Fitting an antibody Fv to a helical surface of a glycosyltransferase

A surface that mixes charged and nonpolar side chains poses a double problem. A binder must cover the nonpolar groups while supplying partners for the charges it removes from water. The target here, a glycosyltransferase from Eubacteriales (possibly a single domain of it), presents such a surface, mostly on helices. All structures and binding outcomes below come from computation, and none has been measured.

Target sequence: MRSLDMKYSVLMPVYRKENPSYFYRAALSMMKQSVPPDEFVLVCDGPLTEELDAVIRELEETWFEQVKVVRLPENRGI

Starting Fv: VH: QVQLVQSGAEVKKPGSSVKVSCKASGYTSTDYFAHWVRQAPGQGLEWIGYIDLKNGYSEYNQKFKDKATITADESTNTAYMELSSLRSEDTAVYYCARPYRAILYWGQGTLVTVSS VL: DIQMTQSPSTLSASVGDRVTITCSASSSEVVVHWYQQKPGKAPKLLIYTDSKLASGVPARFSGSGSGTEFTLTISSLQPDDFATYYCHQKYALISTFGQGTKVEVK

Computed backbone of the complex, before any changes:
């Protein structure tokens, strides 16, 4: 190997009460690091606020090759 | 291929309003943003605001909060911007711009001229 | 609010010159895009997400950025490159354009 490329995936849960600014900053920090994830999976735990959905769509748009979104229906209990 | 077509040029009197439309074709189901940007004659680009066509969430440049209202119709893939209480300094070309796979595509622009 | 400075506002250059345009942000939490605009035309994307070259854009264009400082570079200016250039900063859902840099014939 002449150089090391680290391929890895990150899963980040998101739920309705997430602070949109803090969530955006965490996601941006992940994607701007020197060796960003090959796949960044946002797992939406139930329906989100309109602002969070917009932030998630902005992240999907900006990093369309890496960001994936999985939406889980909200279930009673954990 | 993404295409954005805006409504035609408008000549308006001070105090009136105008509504500009921007219809998109060629978008996939995952790209729902529309932005509005203006450019006064001989001036730079100014971001007005955007809308998420999927859920109606929008945000505005503070400068334009009382001037512009951005709306959308997801079923026709069309974004709208209404400018109220027009003044001569609102004379500009107004662009819609929509992202698709990180590329921001621009409409042809709509000239709004405000004169007495 | 995002605050930003684009410089220079005007730049005189000759074909073959290396041209560098800068955009400074008030926050390191931005994503920067670069646009070219010619008179009477809509802006055209050159560089997206700080440094990625847009499809169909010549390789003489490049973007770089570190922290709050971002640059657009044209390695060898061509006749088609005389235009106005804008940086576009995004902080989450909020956007700001730089004041523009007019690149004109020396």
């Amino acid at each position: 190997m002449r150089s090391l490329d680290m391929k890895y995936s990150v899963l980040m849960p998101v739920y309705r009460k997430e602070n949109p600014s803090y969530f955006y900053r965490a996601a941006l920090s992940m994607m701007k690091q020197s060796v960003p994830p090959d796949e960044f999976v946002l797992v939406c735990d139930g329906p989100l606020t309109e602002e969070l959905d917009a932030v998630i769509r902005e992240l999907e748009e900006t990093w369309f090759e890496q960001v994936k979104v999985v939406r889980l229906p909200e279930n009673r209990g954990i | 291929q993404v295409q954005l077509v805006q409504s035609g040029a408008e000549v308006k009197k001070p105090g009136s309003s105008v509504k500009v439309s921007c219809k998109a074709s060629g978008y996939t189901s995952t790209d729902y943003f529309a932005h509005w940007v203006r450019q006064a004659p001989g001036q730079g680009l100014e971001w007005i605001g955007y809308i998420d066509l999927k859920n109606g969430y929008s945000e505005y440049n503070q400068k334009f909060k009382d001037k512009a209202t951005i709306t959308a119709d997801e079923s026709t893939n069309t974004a709208y911007m209404e400018l109220s209480s027009l003044r001569s300094e609102d004379t500009a070309v107004y662009y819609c711009a929509r992202p698709y796979r990180a590329i921001l595509y621009w409409g042809q622009g709509t000239l709004v001229t405000v004169s007495s | 609010d995002i605050q930003m400075t684009q410089s220079p506002s005007t730049l005189s250059a000759s074909v073959g010159d290396r041209v560098t345009i800068t955009c400074s942000a008030s926050s390191s939490e931005v994503v920067v895009h670069w646009y070219q605009q010619k008179p009477g035309k809509a802006p055209k994307l050159l560089i997206y997400t700080d440094s990625k070259l847009a499809s169909g854009v010549p390789a003489r264009f490049s973007g770089s950025g570190s922290g709050t400082e971002f640059t657009l570079t044209i390695s060898s200016l061509q006749p088609d490159d005389f235009a106005t250039y804008y940086c576009h900063q995004k902080y989450a859902l909020i956007s700001t354009f730089g004041q523009g840099t007019k690149v004109e014939v020396k």

Numbering is sequential along each chain. Binder residues carry the label VH or VL, and unlabelled residues belong to the target. The starting Fv serves as the running best until a variant improves on it.

Variant 1. VH p.Ala102Gly / VL p.Ala92Gly leaves computed binding about the same. VH Ala102 lies against Phe64 and hydrogen-bonds through its backbone to Glu61, while VL Ala92 engages Tyr24. The glycines only graze these residues, which suggests that the lost contacts contribute little overall. Neither mutation is kept.

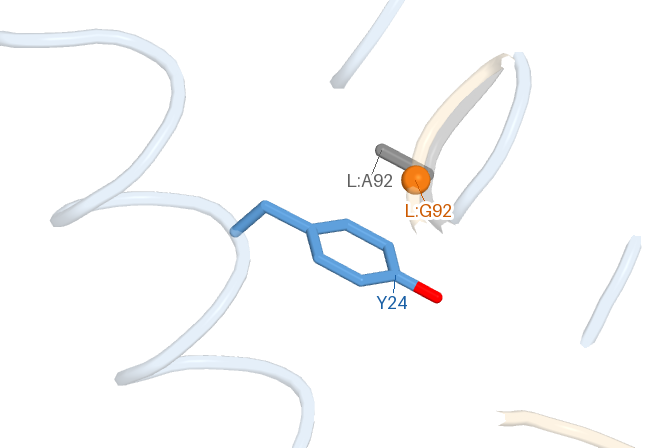
VL p.Ala92Gly beside Tyr24, with the old side chain in gray, the new one in orange and target residues in blue. In every panel, a dashed line is a polar contact in that particular model; only those that persist from model to model count as bonds in the text.

Variant 2. VH p.Tyr32Arg / VL p.Tyr91Ile is predicted to diminish binding and is dropped. VL Ile91 meets Tyr24 more fully than the tyrosine does, but VH Arg32 puts a positive charge beside Arg57, which loses its salt bridge to VH Asp52. Repulsion is a plausible cause, although the pair does not isolate it.

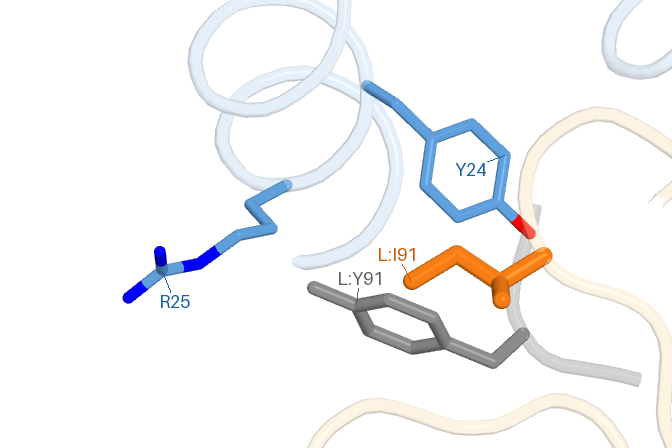
VL p.Tyr91Ile with Tyr24 and Arg25.

Variant 3. With VL p.Val31Leu / VL p.Leu93Asn, the modelled interaction gets stronger. VL Val31 touches only Trp63, whereas the longer leucine also reaches Leu28 and Lys32. VL Asn93 trades packing against Ala54 and Val55 for hydrogen bonds, to the Ala54 backbone and from its own backbone to Glu58. Fuller nonpolar coverage, better polar pairing or both may be responsible. This variant becomes the running best.

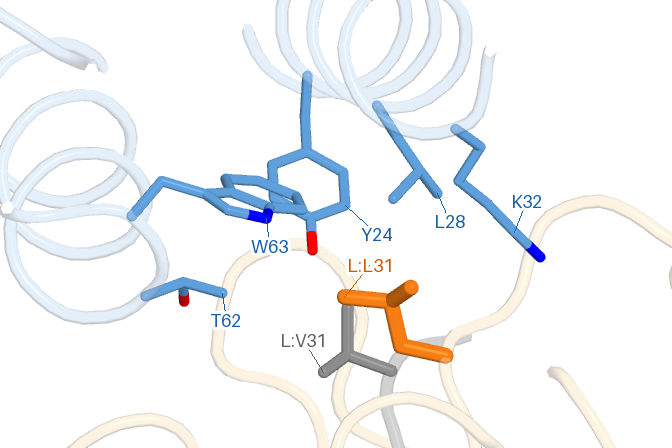
VL p.Val31Leu among Tyr24, Leu28, Lys32, Thr62 and Trp63.

Variant 4. VH p.Tyr57Glu / VL p.Asp50Ser sends computed binding sharply down. VH Tyr57 covers Glu50 and Glu51 and hydrogen-bonds to the latter, while its replacement confronts Glu50 with a like charge. VL Ser50 also gives up the salt bridge to Lys32. Both changes appear to worsen the charge match, and neither is kept.

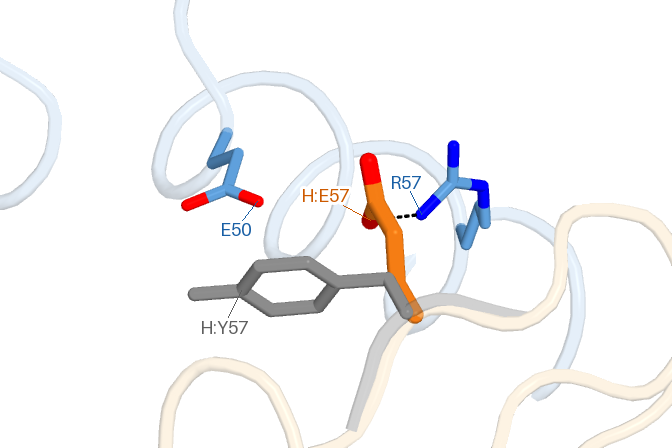
VH p.Tyr57Glu near Glu50 and Arg57, with the old binder overlaid on the new pose.

Variant 5. VH p.Glu59Tyr / VH p.Arg101Asn is predicted to be very harmful and is discarded. VH Arg101 rests on Phe64, forms a salt bridge with Glu65 and bonds through its backbone to Glu61. The shorter asparagine scarcely reaches the target. Its lost contacts probably outweigh any benefit of removing the VH Glu59 charge near Glu51.

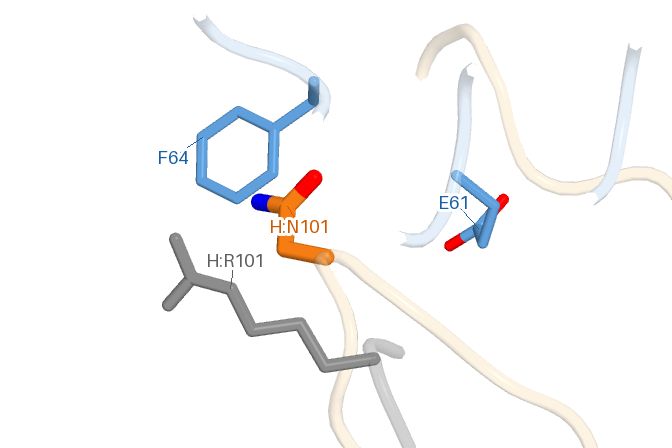
VH p.Arg101Asn near Glu61 and Phe64, with the old binder overlaid on the new pose.

Variant 6. VL p.Ala92Gly / VL p.Ile94Lys is predicted to be harmless but no help, so the running best stands. VL position 94 makes no lasting target contact with either side chain. The glycine loosens contact with Tyr24 and Glu58, and VL Asn93 loses its hydrogen bonds. The contacts do not explain why this costs so little.

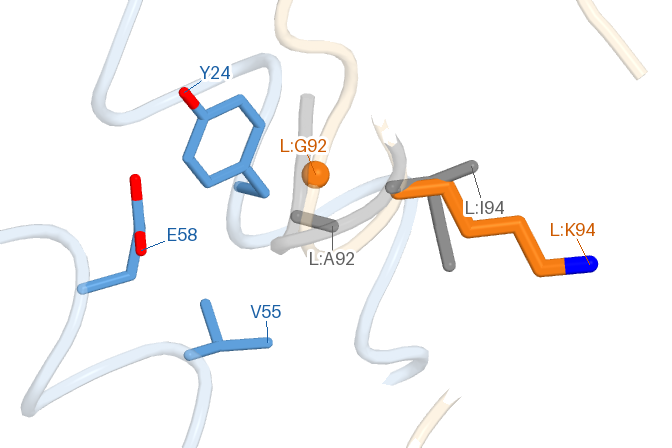
VL p.Ala92Gly / VL p.Ile94Lys with Tyr24, Val55 and Glu58.

Variant 7. After VH p.Lys54Gln / VL p.Glu29Trp, the modelled interaction is about as strong as before. VH Gln54 leans on Arg57 as the lysine does. VL Trp29 forfeits a salt bridge to Arg25 but lies across both Arg25 and Leu28, possibly an even exchange. The pair is not carried forward.

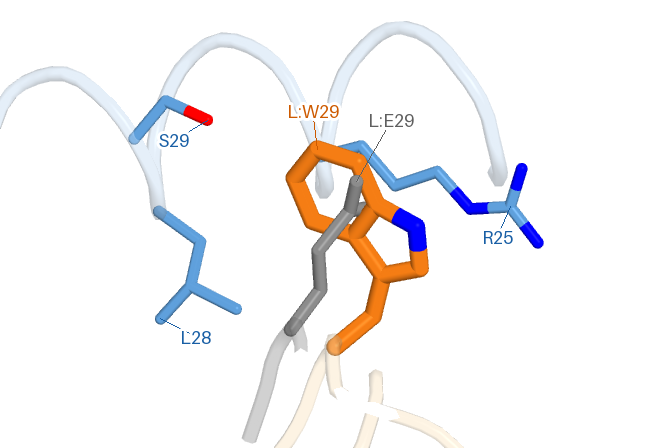
VL p.Glu29Trp beside Arg25, Leu28 and Ser29.

Variant 8. VH p.Asn55Tyr / VH p.Arg101Asn makes the Fv much less likely to bind, by the model. VH Asn55 hydrogen-bonds to the Glu50 backbone, whereas the tyrosine contacts Arg57 instead. VH Asn101 still touches Phe64 but lacks the arginine's links to Glu61 and Glu65. Either loss could contribute, and both mutations are dropped.

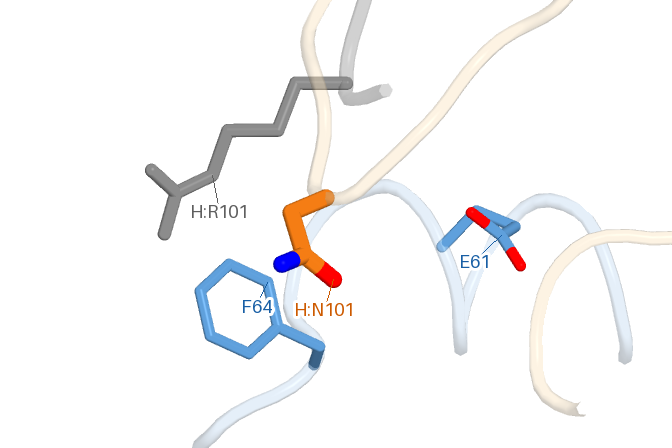
VH p.Arg101Asn with Glu61 and Phe64, the old binder superimposed on the new pose.

Variant 9. With VH p.Thr30Leu / VH p.Tyr32Met, computed binding goes down steeply. VH Thr30 contacts Glu61, and VH Tyr32 lies against Arg57 and Glu60. Neither replacement holds a steady contact, so these flexible nonpolar groups seem poorly suited to this charged stretch. The running best is unchanged.

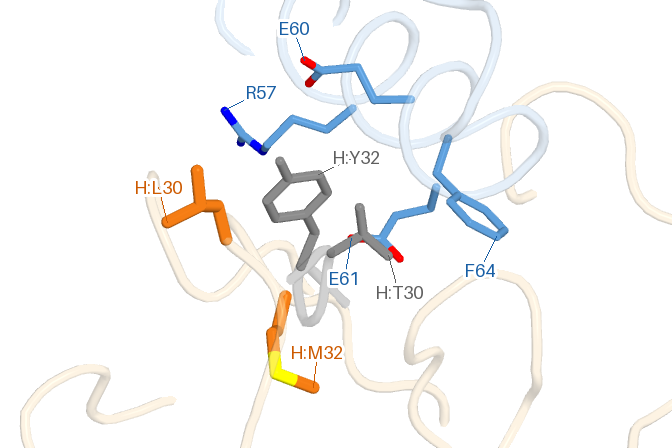
VH p.Thr30Leu / VH p.Tyr32Met with Arg57, Glu60, Glu61 and Phe64.

Variant 10. VL p.Glu29Asp / VL p.Asn93Leu is predicted to be harmful and is not kept. VL Asp29 preserves the Arg25 salt bridge, while the restored leucine contacts Ala54 and Glu58 without hydrogen-bonding to them. This hints that asparagine suits VL position 93 better. Its bonds cannot be the whole explanation, since variant 6 loses them without penalty.

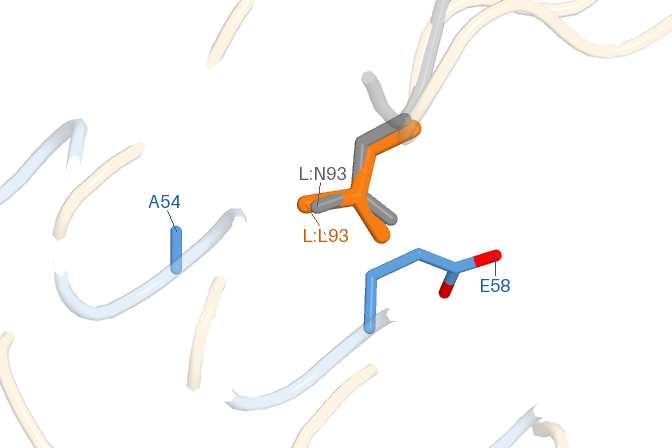
VL p.Asn93Leu beside Ala54 and Glu58.

Variant 11. With VH p.Phe33Tyr / VH p.Tyr57Gln, the modelled interaction gets weaker. VH Tyr33 retains Arg57 but loses Ala54 and Glu58, and VH Gln57 leaves Glu51 and only brushes Glu50. The binder also shifts on the target, making the cause hard to localize. The variant is set aside.

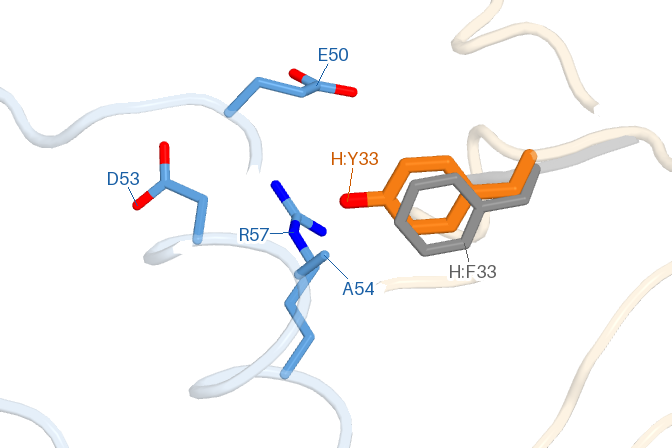
VH p.Phe33Tyr among Glu50, Asp53, Ala54 and Arg57, with the old binder overlaid on the new pose.

Variant 12. VH p.Asp52Phe / VH p.Glu59Ala hardly changes computed binding and is not adopted. VH Phe52 gives up the Arg57 salt bridge but extends its packing to Asp53, while VH Ala59 removes a like charge near Glu51. VH Tyr32 also loses its packing. Gains and losses may cancel.

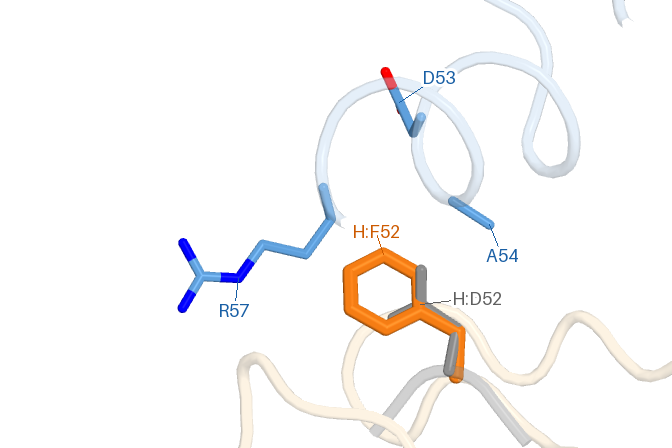
VH p.Asp52Phe with Asp53, Ala54 and Arg57.

Variant 13. VH p.Tyr32Asn / VH p.Arg101Ser is predicted to diminish binding greatly. VH Asn32 keeps Arg57 but loses Glu60, and VH Ser101 abandons Phe64 and Glu65 and merely skims Glu61. Both side chains may be too short for their positions, and neither is kept.

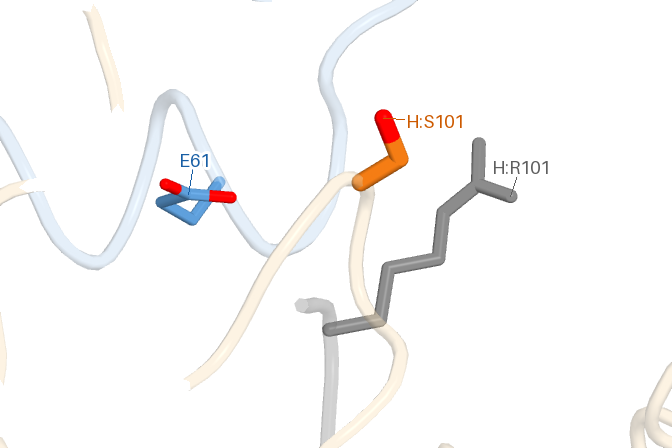
VH p.Arg101Ser near Glu61, with the old binder superimposed on the new pose.

Variant 14. An Fv carrying VH p.Glu59Arg / VH p.Arg101Pro is less likely to bind, by the model. VH Arg59 turns a like-charge encounter with Glu51 into a salt bridge. However, VH Pro101, which has neither a charge nor a backbone NH, exchanges the arginine's contacts for one with Thr62. The new bridge apparently cannot compensate, and the running best stands.

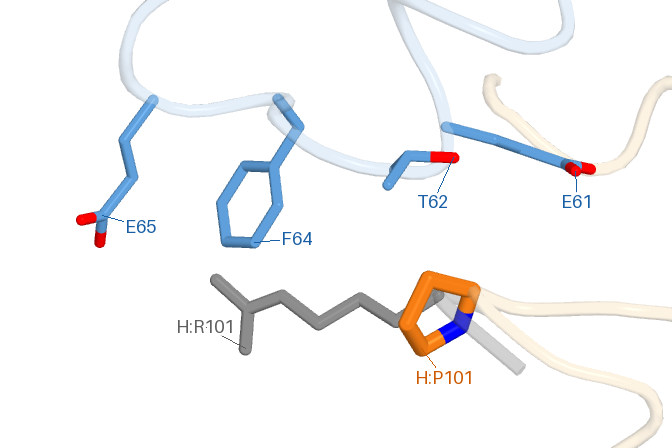
VH p.Arg101Pro among Glu61, Thr62, Phe64 and Glu65.

Variant 15. With VH p.Tyr32Glu / VL p.Ser28Asp, computed binding goes down. A glutamate could in principle pair with Arg57, but VH Glu32 finds no stable partner and loses the tyrosine's packing. VL position 28 is peripheral before and after, making the VH mutation the likelier cause. Both are dropped.

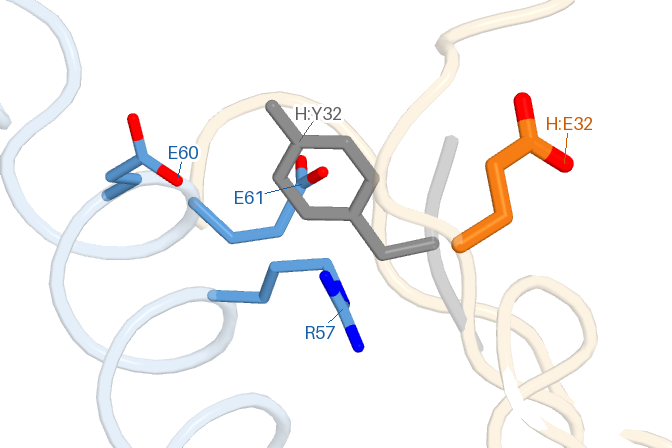
VH p.Tyr32Glu with Arg57, Glu60 and Glu61.

Variant 16. VH p.Tyr32Leu / VL p.Ala92Ile is predicted to be severely harmful and is discarded. VH Leu32 loses touch with Arg57 and Glu60. VL Ile92 adds contact with Ser21 and Val55, but its backbone bond to Glu58 disappears, and neighbouring VL Tyr91 leaves Leu28. The missing VH ring, crowding in the VL loop or both may be at fault.

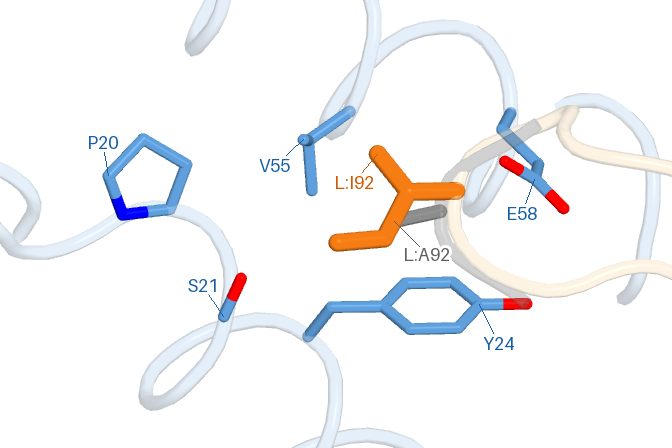
VL p.Ala92Ile among Pro20, Ser21, Tyr24, Val55 and Glu58.

Variant 17. VH p.Phe33Leu / VL p.Tyr91Phe is predicted to boost binding. VH Leu33 keeps Arg57 and Glu58 but releases Ala54, which VH Tyr50 now contacts. VL Phe91 loses a hydrogen bond to the Ser21 backbone yet packs against Ser21, Tyr24, Arg25 and Leu28. The smaller leucine may fit more easily, or the ring may be cheaper to bury without its hydroxyl. Both mutations enter the running best.

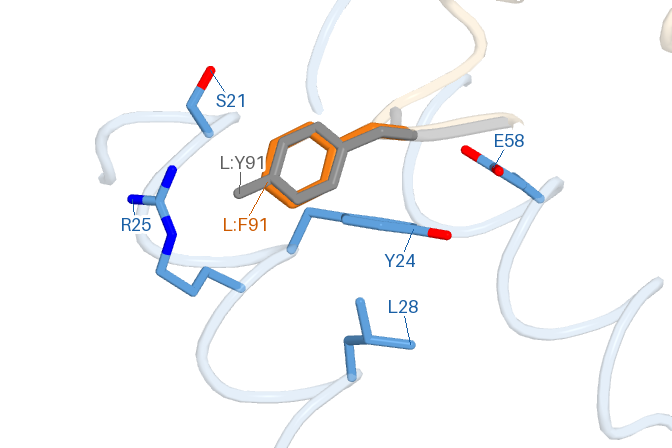
VL p.Tyr91Phe with Ser21, Tyr24, Arg25, Leu28 and Glu58.

The best design overall is variant 17, which carries VH p.Phe33Leu / VL p.Val31Leu / VL p.Tyr91Phe / VL p.Leu93Asn. Its predicted binding is far better than that of the starting Fv, and its interface is modelled with confidence.

Final Fv: VH: QVQLVQSGAEVKKPGSSVKVSCKASGYTSTDYLAHWVRQAPGQGLEWIGYIDLKNGYSEYNQKFKDKATITADESTNTAYMELSSLRSEDTAVYYCARPYRAILYWGQGTLVTVSS VL: DIQMTQSPSTLSASVGDRVTITCSASSSEVLVHWYQQKPGKAPKLLIYTDSKLASGVPARFSGSGSGTEFTLTISSLQPDDFATYYCHQKFANISTFGQGTKVEVK

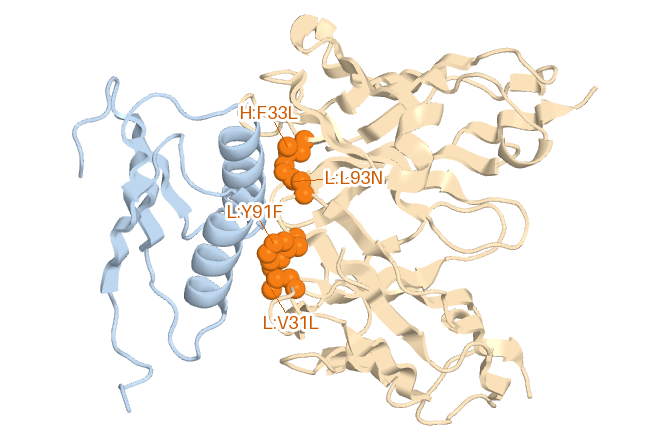
The whole final complex, with the target in pale blue, the binder in pale orange and side chains that differ from the start as orange spheres.

Over the patch formed by Tyr24, Leu28 and Trp63, the predictions favor nonpolar coverage by VL Leu31 and VL Phe91, with a small residue at VL position 92. Along Ala54, Arg57 and Glu58, they favor compact VH Leu33 and polar VL Asn93. The retained mutations arrive in pairs, so their individual contributions are unresolved.

The predictions also favor keeping long, cationic VH Arg101 near Glu61 and Phe64, aromatic VH Tyr32 beside Arg57, and hydrogen-bonding VH Tyr57 by Glu50 and Glu51. Every variant that replaces one of these fares worse, although always with a second mutation present. Thinner evidence supports VH Asn55 at the Glu50 backbone and VL Asp50 opposite Lys32. By the model, a design should avoid shortening these side chains, adding like charges beside Glu50 or Arg57, or counting on a new salt bridge to repay contacts lost elsewhere.